The site on ClpS, the bacterial adapter of the ATP-dependent Clp protease, poses a problem of mixed chemistry. Aromatic and aliphatic side chains lie among aspartates and glutamates, so a binder has to cover nonpolar surface without stranding the neighbouring charges away from water.

Target sequence: MDRKKTPYMAKPLADDETREKDRLAPLYWVVMHNDPVTTMDFVVNIIMKVFSIDYNDAVDIMYNIHNDGLEYITLMPLERAEMKVEQVHLAARRLNYPLTCTIEPEQA

Starting nanobody: EVQVVESGGGLVQPGGSLRLSCAASGFSFSTRNYAVGWYRQAPGNQHERVAIIDVFGRTNYPDSVKGRFTISRDNAKNTGYLQMNSLKSEDTAVYYCATIEASARSGRTFYWGQGTQVTVSS

Co-folded model of the target and the binder:
């Protein structure tokens, strides 16, 4: 192929170029973070329940969190991301687990 | 070197169909933290996302293409696809594939192709 440049060759999408009038809402990553208290079983179950992810994938995500310190779960609109994060935090805090999710824009 | 290459563009009459391909190299779609998106830009217009698919197969489309465009991915071939049906003149644009890597080590990184022209004209 004829590419000789960096992989990022298209004009970047600026926030004002994705203006609200005729574009999909911006998407966000939900990021789950490791901690020394929350059990592996709880992490797997919360990933399955809150994010509707099957067991094998949830186990893989759990191991990535454990090994790498965090993992990106999936992309979704901001309001949905906020709701899912709150669901995780409420369920975790009920058991005194410090399990934490954060939200990051789709692009760095 | 990570590379993303689009193909499958061309000239088609209104009501026709095209299938775009997005071939990736230098990394694997089997990486869990990986989404594929299709974007378009017509002359004089701003970029528009027309489809996105995450590693779990969940998709999102704007109303302008919903029901007509379908994104898919074949992780074994490191390839994403955009099936475009019932094409209209307003779908004329350069179509770009982006692959989105997200990991603890690299953060959130987009890899863009150079684009493929789609022209819908009588």
């Amino acid at each position: 192929m004829d590419r000789k440049k960096t992989p990022y060759m298209a004009k970047p999408l600026a926030d004002d170029e994705t203006r609200e009038k005729d574009r999909l809402a911006p998407l966000y990553w939900v990021v789950m973070h490791n901690d020394p208290v929350t059990t592996m079983d709880f992490v797997v179950n919360i990933i399955m329940k809150v994010f509707s992810i099957d067991y094998n994938d949830a186990v893989d995500i759990m191991y990535n969190i454990h090994n790498d310190g965090l993992e990106y779960i999936t992309l979704m609109p901001l309001e949905r991301a906020e709701m899912k994060v709150e669901q995780v935090h409420l369920a975790a805090r009920r058991l005194n687990y410090p399990l934490t999710c954060t939200i990051e824009p789709e692009q760095a | 070197e990570v590379q993303v290459v689009e193909s499958g563009g061309g000239l088609v009459q209104p009501g026709g169909s095209l299938r775009l391909s997005c071939a990736a190299s230098g990394f694997s779609f089997s990486t869990r933290n990986y989404a594929v998106g299709w974007y378009r830009q017509a002359p004089g217009n701003q970029h528009e996302r027309v489809a996105i698919i995450d590693v779990f197969g969940r998709t999102n489309y704007p109303d302008s293409v919903k029901g007509r465009f379908t994104i898919s991915r074949d992780n074994a071939k490191n390839t994403g696809y955009l099936q475009m049906n019932s094409l209209k003149s307003e779908d004329t644009a350069v179509y770009y594939c982006a692959t989105i890597e997200a990991s603890a080590r690299s953060g959130r990184t987009f890899y863009w192709g150079q684009g493929t022209q789609v022209t819908v004209s009588s």

Every structure and outcome here is a computer prediction, with binding judged from the modelled interface and nothing measured. Numbering is sequential along each chain and follows no antibody scheme. Each round makes a substitution in the working design, the best variant so far, and is compared with it.

Round 1 is R105K in CDR3, where the arginine forms a salt bridge with target D68. Predicted affinity is about the same, and R105 stays. The lysine keeps the charge but finds no lasting partner, which suggests that this bridge contributes little.

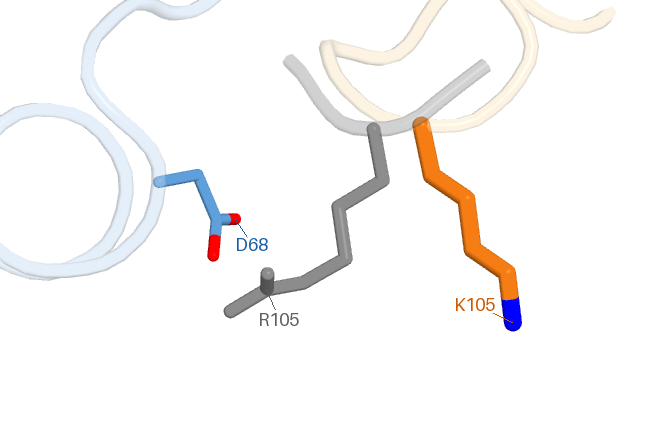
R105K beside target D68, with the old side chain in gray, the new one in orange and the target in blue. Dashes in these pictures mark polar contacts in a single prediction; the text counts only contacts that most of the models share.

Round 2 makes R108F in CDR3. The arginine lies against target W29, Y72, E104, P105, Q107 and A108, pairs its charge with E104, and hydrogen-bonds to the backbone of P105 and Q107. The variant is a far poorer predicted binder and is dropped. The model cannot place it reliably on ClpS, perhaps because a rigid ring does not fit where a flexible chain does.

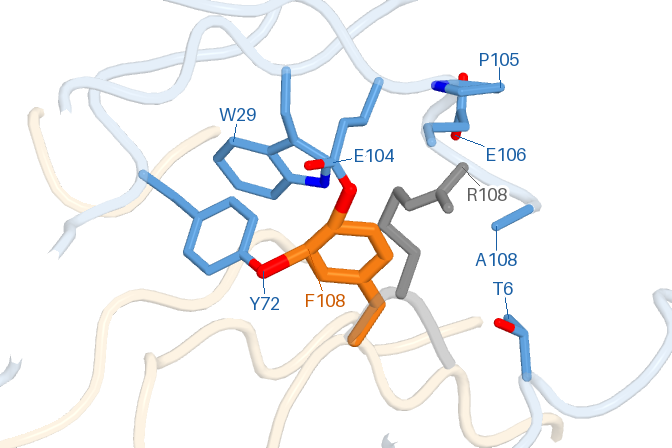
R108F among target residues including W29, Y72, E104 and P105.

Round 3 tries Y111F, at a CDR3 tyrosine with no persistent target contact. The predicted effect is neutral, so the working design is unchanged. The nanobody shifts and the phenylalanine rests against target R3, a contact that seems to add little.

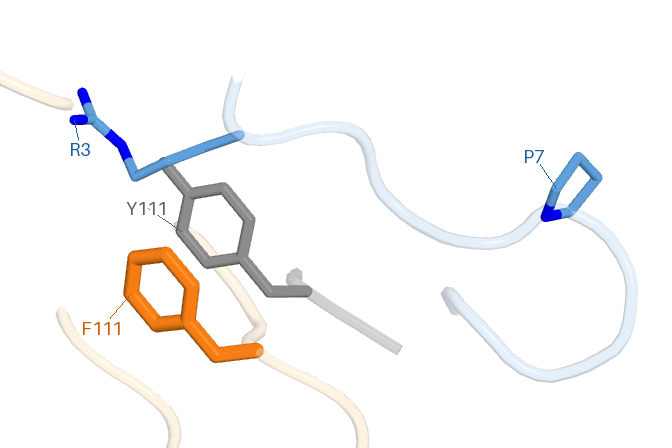
Y111F with target R3 and P7.

Round 4 turns to CDR1 with R32T, replacing an arginine that leans on target I61. Predicted affinity is lower, and R32 is retained. In an altered pose, the threonine only grazes target N64 and E71, while binder N33 gains packing against target W29. The short side chain probably cannot reach the helix surface that arginine covers.

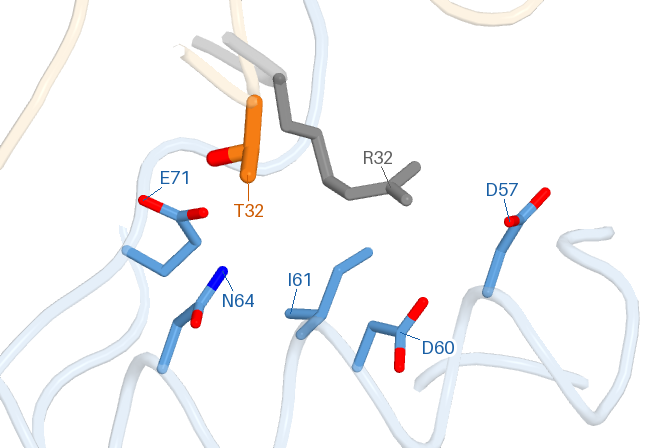
R32T with target D57, D60, I61, N64 and E71.

Round 5 is F110Y in CDR3, where the ring sits against target E106 and Q107. By the model, the variant is about as likely to bind, and F110 stays. The tyrosine still meets Q107 and hydrogen-bonds to the side chain and backbone of E106. These bonds may only repay the cost of taking polar groups out of water.

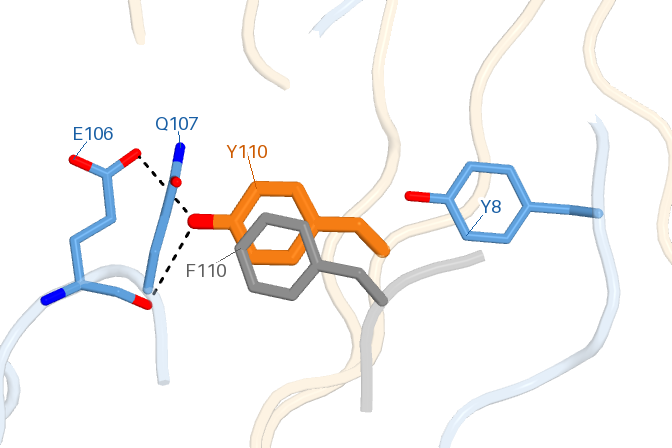
F110Y with target Y8, E106 and Q107.

Round 6 makes Y61S, at a CDR2 tyrosine that just brushes target L24. Predicted affinity hardly moves, and the substitution is not carried forward. The serine has no stable contact, and binder R108 loses its packing against target P105, so neither lost contact appears important.

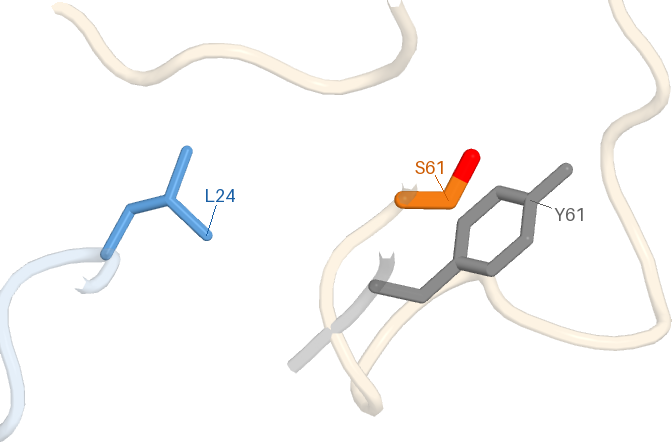
Y61S beside target L24.

Round 7 tries R108V, replacing the CDR3 arginine that spans target W29, Y72, E104 and the chain's C-terminal end. The variant is a better predicted binder and becomes the working design. The pose adjusts, and the valine keeps only the packing against W29 and Y72. Given the phenylalanine result, a compact aliphatic group seems to suit these rings, while the arginine's polar bonds may be worth less than they look.

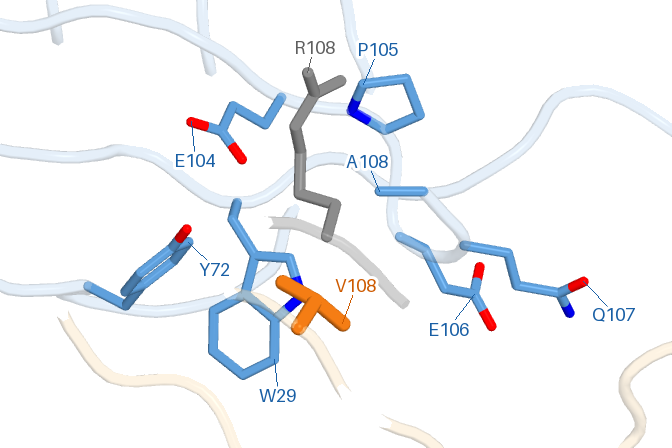
R108V with target W29, Y72 and E104 through A108.

Round 8 is S103F in CDR3, where the serine makes glancing contact with target E71 and Y72. The predicted effect is strongly negative, and S103 stays. No dependable bound arrangement emerges, so contacts cannot explain the result, though the loop may lack room for a ring.

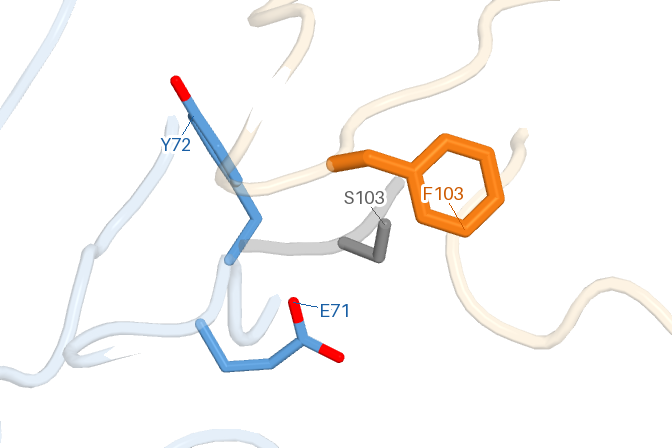
S103F with target E71 and Y72.

Round 9 makes F56R in CDR2, where the phenylalanine nestles against target I53, D57 and I61. By the model, this variant is much less likely to bind, and it is set aside. Its position on the target is uncertain. A plausible reading is that the isoleucines need a nonpolar partner, and a positive charge near D57 cannot compensate.

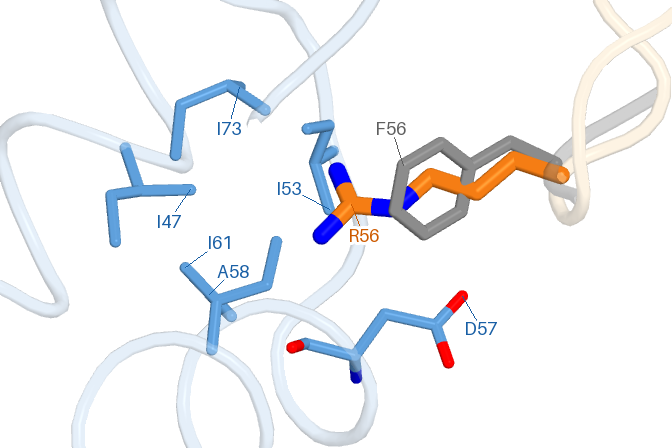
F56R laid onto the working design's pose, among target residues including I53, D57 and I61.

Round 10 tries R58Q, at a CDR2 arginine that hydrogen-bonds to the backbone of target F51 and S52. The result is a poorer predicted binder, so R58 remains. The glutamine only skims F51, although binder R32 regains contact with target I61. Glutamine is probably too short to make the same backbone bonds.

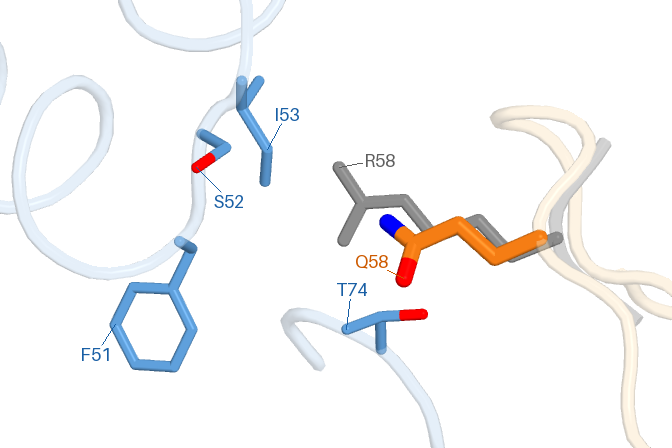
R58Q with target F51, S52, I53 and T74.

Round 11 is A102L in CDR3, where the alanine touches target W29 and Y72. Predicted affinity is higher, and the working design now carries R108V+A102L. The leucine meets the same rings and probably covers them more fully. The pose also moves, which may contribute: binder N33 gains packing and a hydrogen bond with target E71, binder R58 settles against target I53, and binder D54 loses its hydrogen bond to target T74.

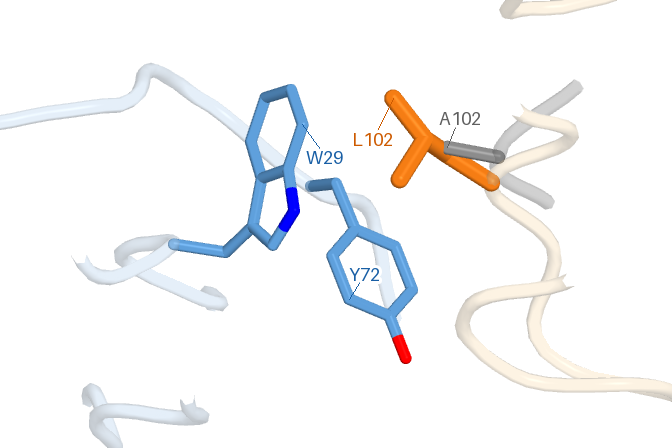
A102L with target W29 and Y72.

Round 12 makes V55R, at a CDR2 valine with no regular partner on the target. The predicted effect is strongly positive, and the substitution joins the working design. The arginine forms a salt bridge with target E71. As the nanobody repositions, its D54 recovers the bond to target T74, while its N33 and R58 give up their packing against target E71 and I53, respectively. Pairing an acid within the interface is the likely source of the gain.

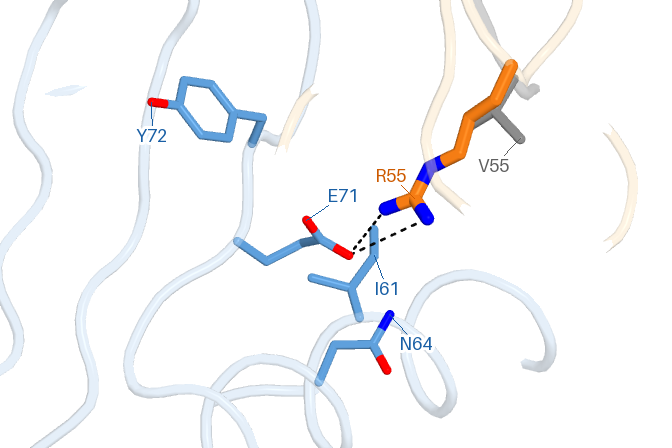
V55R with target I61, N64, E71 and Y72.

Round 13 tries V108P, at the CDR3 valine resting on target W29 and Y72. Predicted affinity is lower, and V108 is kept. In a shifted pose the proline reaches only Y72, and binder framework residue Y39 no longer packs against target E106. Losing W29 may account for this, as may proline's constraint on the loop backbone.

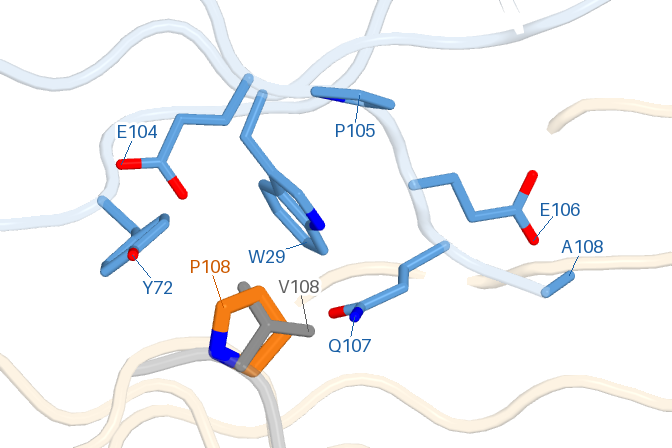
V108P with target W29, Y72 and E104 through A108.

Round 14 is S103E, at the CDR3 serine that now lightly touches target L70 and Y72. The variant is a much poorer predicted binder and is dropped. The glutamate merely grazes Y72, so the contacts explain little. A negative charge may be unwelcome near this acidic surface, but together with the phenylalanine result, it points to a need for a small residue.

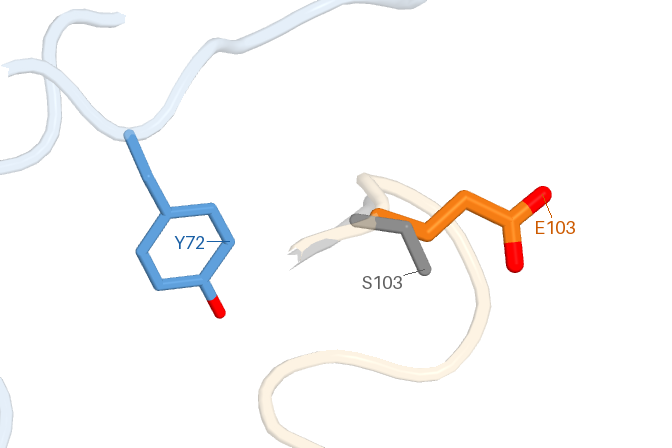
S103E beside target Y72.

Round 15 makes R55Q, replacing the CDR2 arginine that pairs with target E71. Binding is far less likely, by the model, and R55 stays. The glutamine hydrogen-bonds to the backbone of target Y72, apparently a poor exchange for the salt bridge.

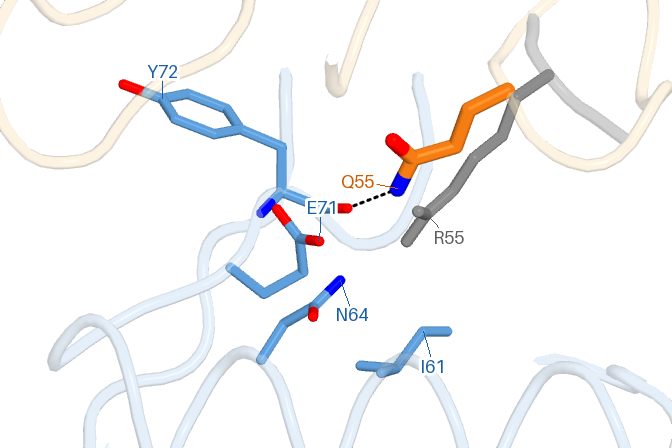
R55Q with target I61, N64, E71 and Y72.

Round 16 tries R55Y, again at the arginine bridged to target E71. Predicted affinity is much lower, leaving the working design as it is. The tyrosine holds no consistent contact. Binder N33 gains packing against target E71, while binder Y39 and F56 lose theirs against target E106 and I53, respectively. With valine, glutamine and tyrosine all far behind arginine, this position seems to call for a positive charge on a long side chain.

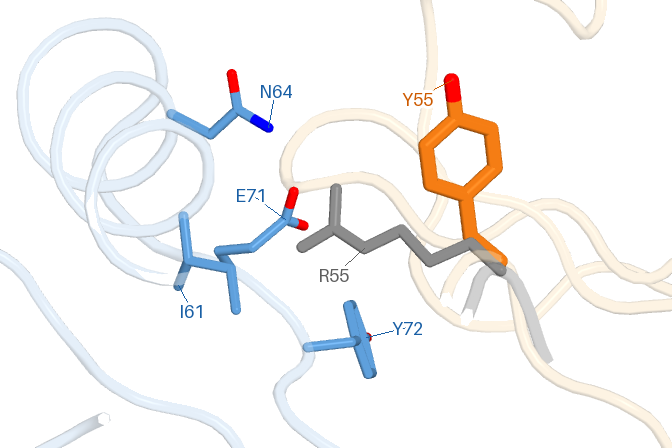
R55Y with target I61, N64, E71 and Y72.

The best variant of the series is V55R+A102L+R108V, a far better predicted binder than the start, with a confidently modelled interface.

Final sequence: EVQVVESGGGLVQPGGSLRLSCAASGFSFSTRNYAVGWYRQAPGNQHERVAIIDRFGRTNYPDSVKGRFTISRDNAKNTGYLQMNSLKSEDTAVYYCATIELSARSGVTFYWGQGTQVTVSS

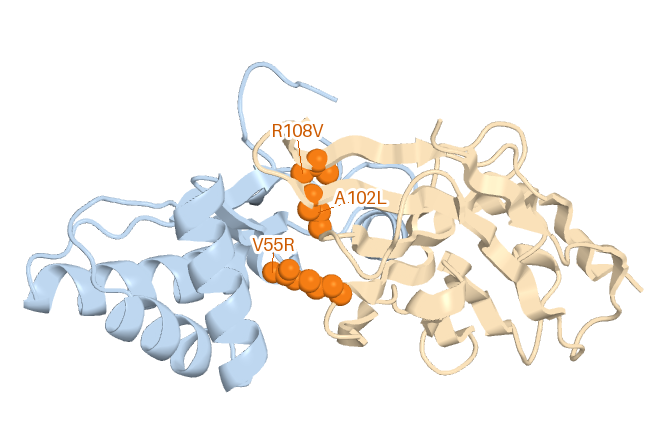
The final complex, with ClpS in pale blue, the nanobody in pale orange and the side chains of V55R+A102L+R108V as orange spheres.

The predictions favor a binder that covers target W29 and Y72 with aliphatic side chains and meets target E71 with a positive charge. In this nanobody, that means leucine at 102, a compact valine at 108 and arginine at 55. They also favor keeping binder F56 against target I53, binder R58 within reach of the target backbone at F51 and S52, a small serine at 103, and arginine over threonine at 32. Binder positions 61, 105, 110 and 111 tolerate the substitutions tried. The binder changes to avoid, by the model, are phenylalanine or proline at 108, bulk or negative charge at 103, arginine at 56, and a neutral residue in place of R55 or R58.